Scientist: The binder covers a helix, neighbouring strands and nearby loops of a HicB-like antitoxin domain-containing protein from Bacilli.

The target sequence is: MKNVVVYPVVISPLSADGFHLVTIPDIDGITQGETIAEAIEYARDYIGNAIAFADESINKPNTVSFTPKENDIVTLVDIDIEAHKKALDLTPVKKTLTIPSYLNDLGMKQGINFSQTLTDALKDKLL

The starting 64-residue minibinder is: SRREAFRAFFGLARVLYRVLEGRGVSREEIEEAIREVRENAQYLPEGYKAIKKRFERELEEVLQ

The predicted pose of the binder on its target:
């Protein structure tokens, strides 16, 4: 594994309003989730986005000491930084477009995936 | 830009984290973090927008 980092993450018990508060001490990070699974996934996403978009270097794992409260869950959350950055580059963008009606009608009749068709055509033209 | 939006959100998160840890955070720091994220929120993914609103409420209660 070349670019996997692992950060300690603290997940608080479910609050009265239905969320687990999630903290990431090394980066002064806070997020949340409605379930433990969602909390872990959002923490992973938070760490990846913090690394990708921070103006300055974020702290390496285990740089900041922390003391979990009673009933907190402390877990290690991994993220593949290169995979995360690549996924950010592939994030879909919505476009509102106009096409001739006869092509729209034919495409609808044949069950064409318009988004994929456009993506493929752009790949062919630009790459 | 998406970069500016995430940077503003992370600033808001850091301020809230420090407040919850009991660190000294000035009223001006809280107000600036809220202003920055509001100005850049349009480029945040929808999941982050929901979290942003919750964090803003928490910090505004601290300002009271």

How do they meet?

Colleague: Binder helix 1 lies along target Y46, N49 and F53, reaching D28 and I30. Helix 3 meets target D45, N49 and the strand from I30 to Q32. All structures and binding outcomes here are computational estimates, and none is measured.

Scientist: Taking the best design so far as the reference, what does R3W/R7M do?

Colleague: Computed binding goes down. Both new helix 1 residues touch target F53, but the arginines' hydrogen bonds to the target backbone disappear, as does the salt bridge to D55. Hydrophobic contact seems a poor substitute.

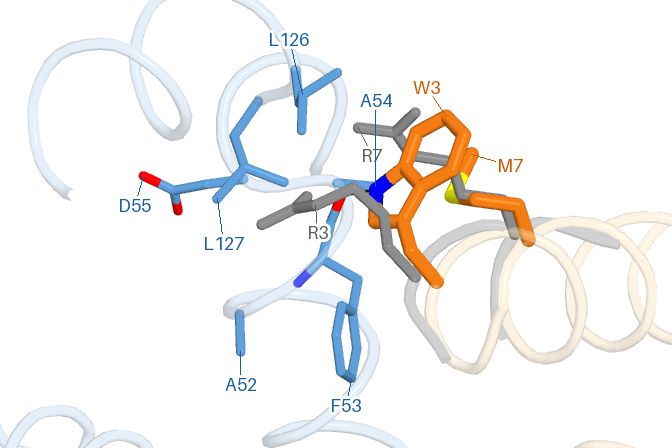
R3W/R7M near target F53, D55 and L127, with old side chains gray, new ones orange and target residues blue. Only one of the repeated predictions is pictured each time, with dashes for its possible hydrogen bonds; the description keeps to bonds found in a majority of the models.

Scientist: And R3Y alone?

Colleague: It is disfavored by the calculation. Tyrosine stays against target F53 and hydrogen-bonds to D55, but gives up arginine's backbone bonds to A52 and F53, which may matter more. Binder R54 also loses its salt bridge to target D17.

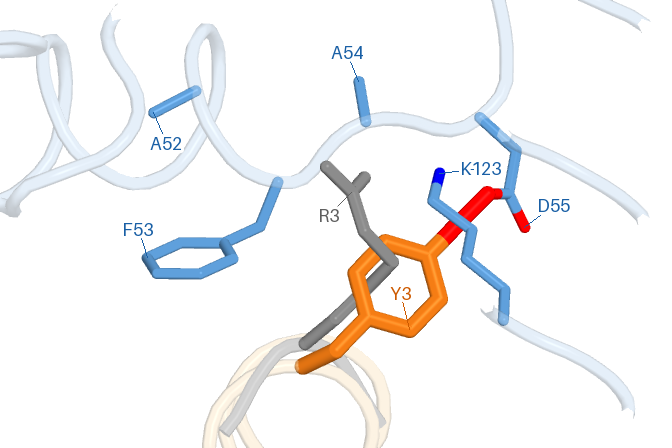
R3Y beside target A52, F53 and D55.

Scientist: What about N40Q in helix 2?

Colleague: The swap is predicted to be neutral. Neither amide has a lasting target contact, and the starting design remains the reference.

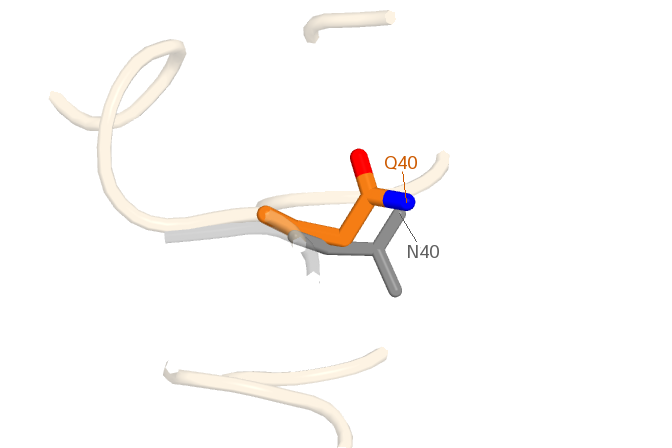
N40Q, with no target residue close enough to draw.

Scientist: How does A13L fare?

Colleague: It comes out far behind in the prediction. The helix 1 alanine rests against target Y46, whereas the leucine variant cannot be placed reliably. There is probably too little room for a larger side chain.

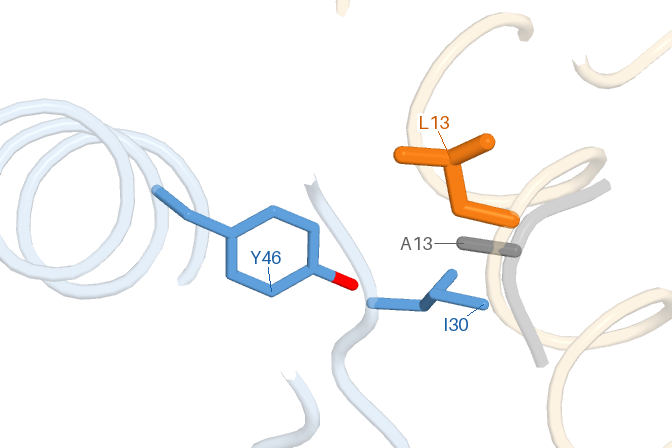
A13L beside target I30 and Y46.

Scientist: What happens with R7N?

Colleague: Computed binding goes up, making this the reference. Asparagine gives up the salt bridge to target D55 but bonds to its backbone as well as that of F53, and touches A54. Binder R3 takes over the salt bridge, while F10 also reaches target A54. A short polar side chain appears to suit this loop.

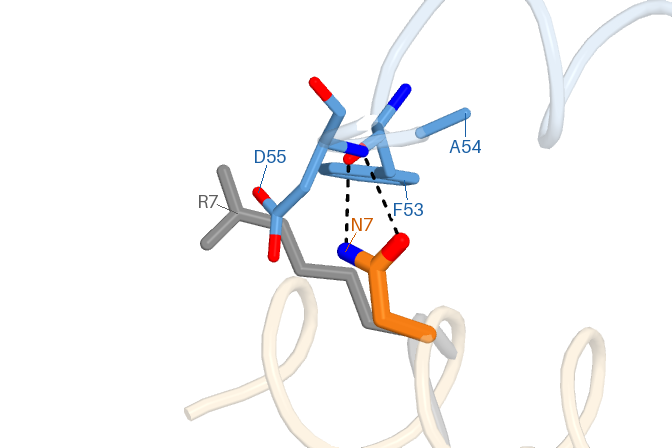
R7N with target F53, A54 and D55.

Scientist: And R2A/A13L on that background?

Colleague: It is far inferior by the score. No dependable binding arrangement emerges. Removing arginine's contacts with target F53 and L88 might hurt, but A13L already causes such a drop alone.

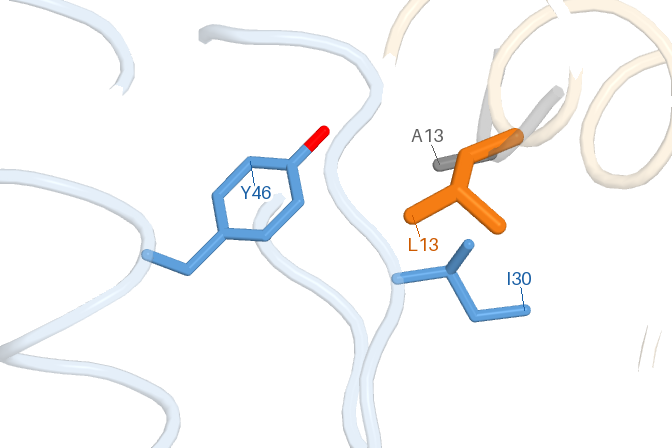
The A13L swap of this pair, near target I30 and Y46.

Scientist: What does Y17A do in helix 1?

Colleague: It is predicted to be deleterious. The ring lies against target T23 and D28, while alanine touches only I30, presumably leaving the strands less well covered.

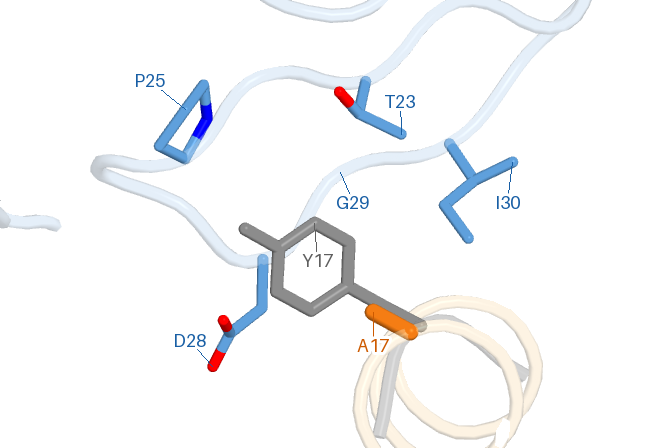
Y17A facing target T23, D28 and I30.

Scientist: How about G47S in helix 3?

Colleague: The calculation favors it, and it joins R7N in the reference. Glycine has no stable target contact, whereas serine meets target Y42. That added contact may help, as may a less flexible helix.

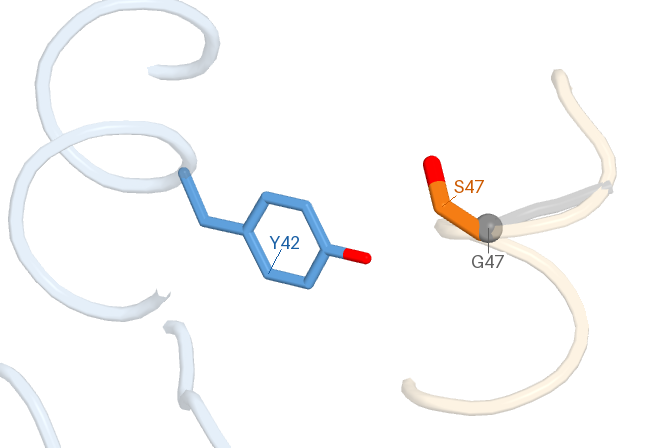
G47S next to target Y42.

Scientist: What follows from F10I?

Colleague: Computed binding goes down sharply. This helix 1 phenylalanine spans target Y46, N49, A50 and A54, and isoleucine retains only Y46 and A50. Binder R2 also leaves target F53. Despite new contacts from binder R14 and Y48, the smaller, branched side chain seems unable to replace the ring.

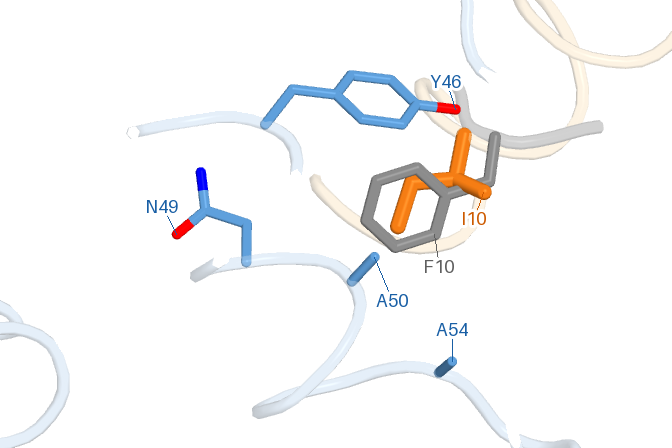
F10I among target Y46, N49, A50 and A54.

Scientist: And the binder pair A5G/A50R?

Colleague: This variant comes out ahead in the prediction and becomes the reference. The helix 3 arginine hydrogen-bonds to target Y42, where alanine offers no lasting contact. Position 5 stays out of the interface either way, so the new bond is a plausible cause, though neither swap is assessed alone.

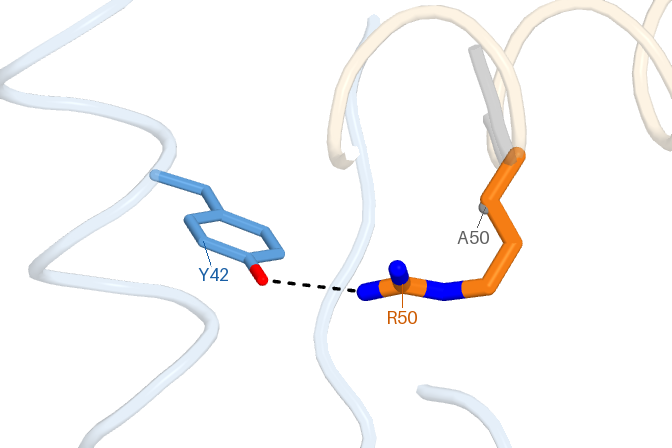
The binder's A50R swap beside target Y42.

Scientist: What about R54Y, further along helix 3?

Colleague: Computed binding is about unchanged, so the reference stands. Tyrosine keeps target Q32 and exchanges contact with F19 for a hydrogen bond to D17, while binder R50 loses its bond to target Y42. Gains and losses may cancel.

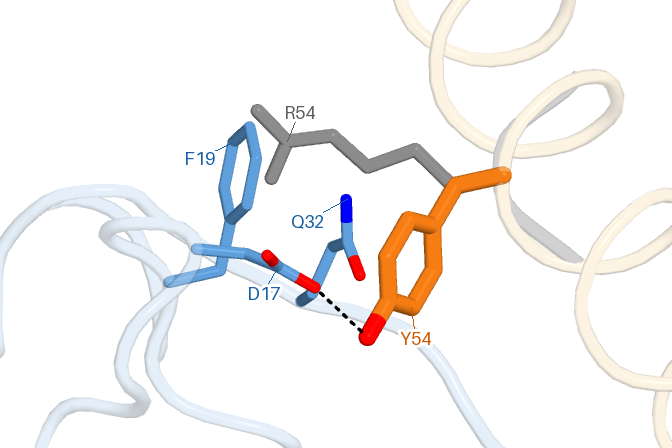
R54Y near target D17, F19 and Q32.

Scientist: How does Y17N compare?

Colleague: It comes out about level in the prediction and is not kept. Asparagine loses the ring's contacts with target T23 and P25, but still touches I30 and hydrogen-bonds to D28. Binder Y48 also gains a bond to the backbone of target Y46. These bonds may provide compensation that the alanine variant lacks.

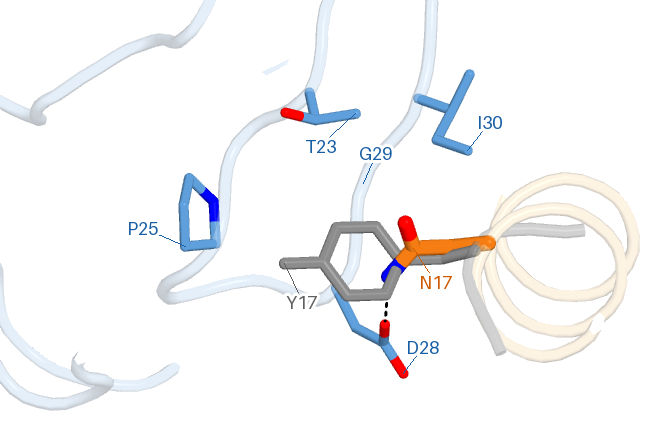
Y17N with target T23, P25, D28 and I30.

Scientist: And Y48L/F55Y, both in helix 3?

Colleague: The pair is strongly disfavored by the calculation. Leucine forfeits the hydrogen bonds to target D45 and N49. The new tyrosine keeps target I30 and bonds to the T31 backbone, but binder Y17 and R50 lose contacts elsewhere. Removing Y48 looks the likelier cause, although the swaps are not separated.

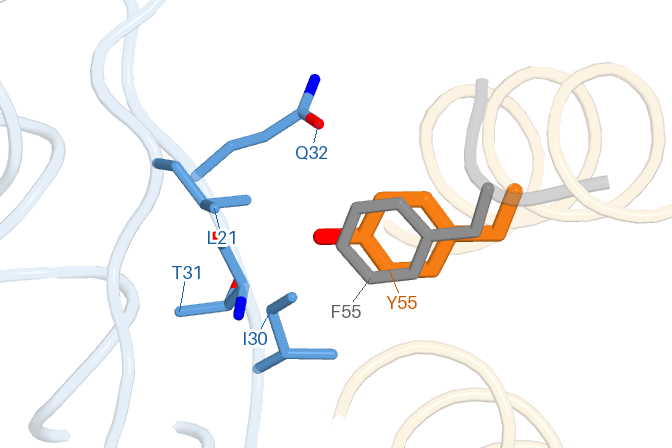
The F55Y swap near target I30, T31 and Q32.

Scientist: What does R2M/R54F give?

Colleague: A variant that is inferior by the score. Methionine keeps target F53 but cannot make arginine's bond to the L88 backbone, and phenylalanine keeps target F19 but loses Q32. Binder Y17 also slips off target I30. Any of these losses could outweigh a new backbone bond from binder Y48.

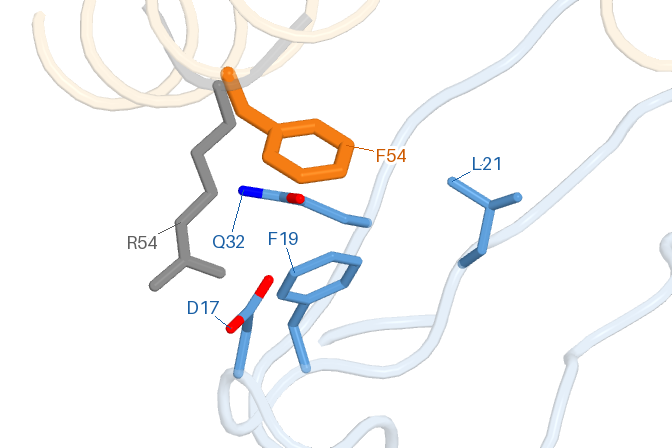
The R54F swap beside target F19 and Q32.

Scientist: What about F6K in helix 1?

Colleague: It is predicted to be highly deleterious. Phenylalanine sits against target N49 and F53, while lysine only grazes N49. Binder R2, R3 and N7 all lose contacts too, suggesting that the ring seats this end of the helix.

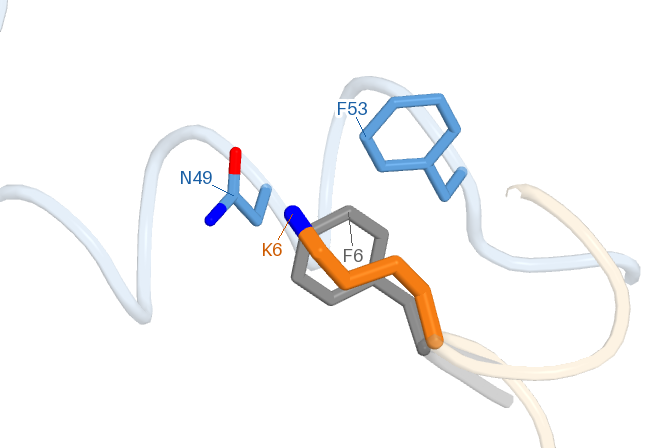
F6K facing target N49 and F53.

Scientist: And R2N/F6T?

Colleague: Computed binding falls a long way. Asparagine loses the bond to target L88 and hardly reaches F53, while threonine touches F53 but not N49. Binder N7 lets go of target A54 and D55. This fits a need for the ring at position 6, though either swap could contribute.

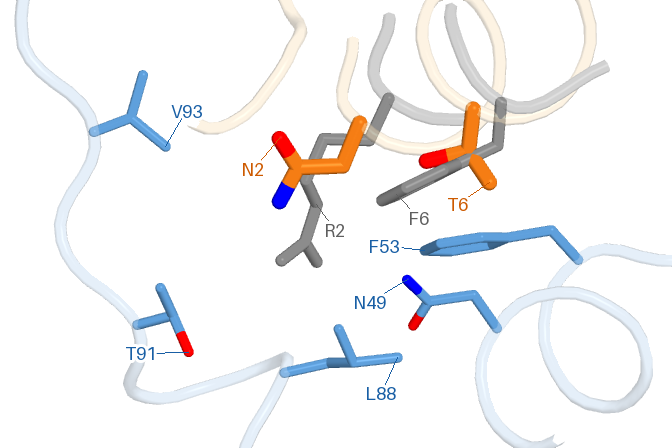
R2N/F6T near target N49, F53 and L88.

Scientist: How does F55W/E58D fare?

Colleague: It comes out behind in the prediction. Tryptophan preserves contact with target I30 and T31 and adds a hydrogen bond to Q32, and neither acid at binder position 58 engages the target consistently. The contacts do not explain the decline.

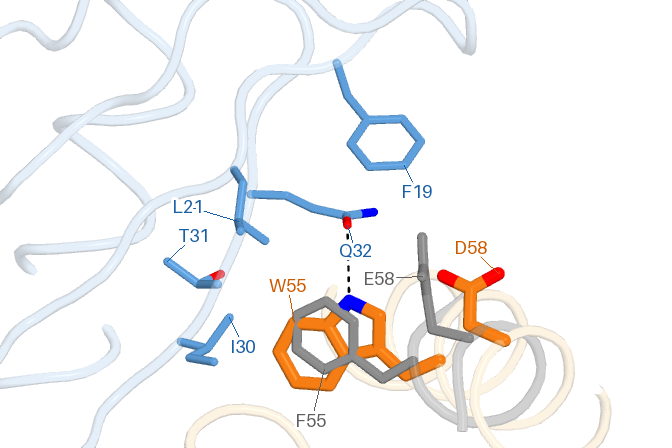
F55W/E58D with target I30, T31 and Q32.

Scientist: What does F55I do?

Colleague: It is predicted to be neutral, leaving the reference in place. Isoleucine holds target I30 but loses T31, which binder I51 picks up. The neighbour apparently covers for the smaller side chain.

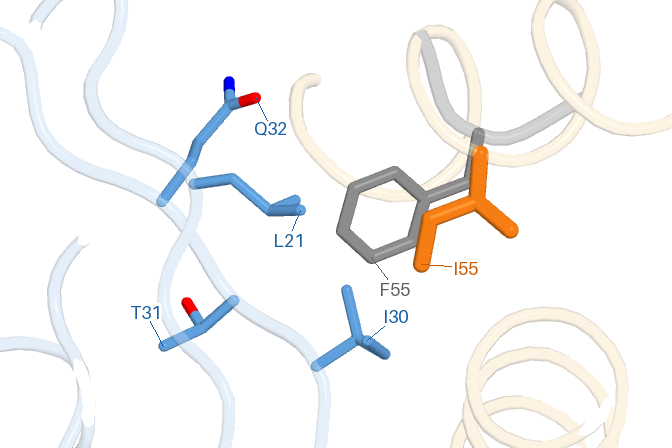
F55I beside target I30 and T31.

Scientist: Which design is best overall?

Colleague: The one carrying A5G/R7N/G47S/A50R, which is far superior to the start by the score and has a confidently predicted interface.

Its sequence is: SRREGFNAFFGLARVLYRVLEGRGVSREEIEEAIREVRENAQYLPESYKRIKKRFERELEEVLQ

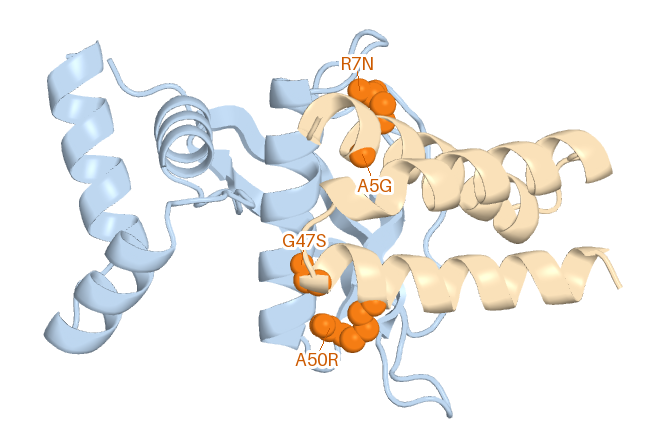
The final complex, with the target pale blue, the binder pale orange and side chains that differ from the start as orange spheres.

Scientist: So what does this target want from a binder?

Colleague: On helix 1, the predictions favor aromatic F6 and F10 against the target helix from Y46 to F53, with a small alanine at 13. They also favor side chains that hydrogen-bond to the target backbone: R3, N7 and possibly R2.

On helix 3, they favor S47 and probably R50 beside target Y42, and appear to favor Y48 bonding to target D45 and N49. There is some freedom elsewhere: binder position 17 accepts tyrosine or asparagine, 54 arginine or tyrosine, and 55 phenylalanine or isoleucine.

The predictions argue against adding bulk at 13, removing the rings at 6 or 10, trimming 17 to alanine, or trading hydrogen-bonding interface residues for hydrophobic ones.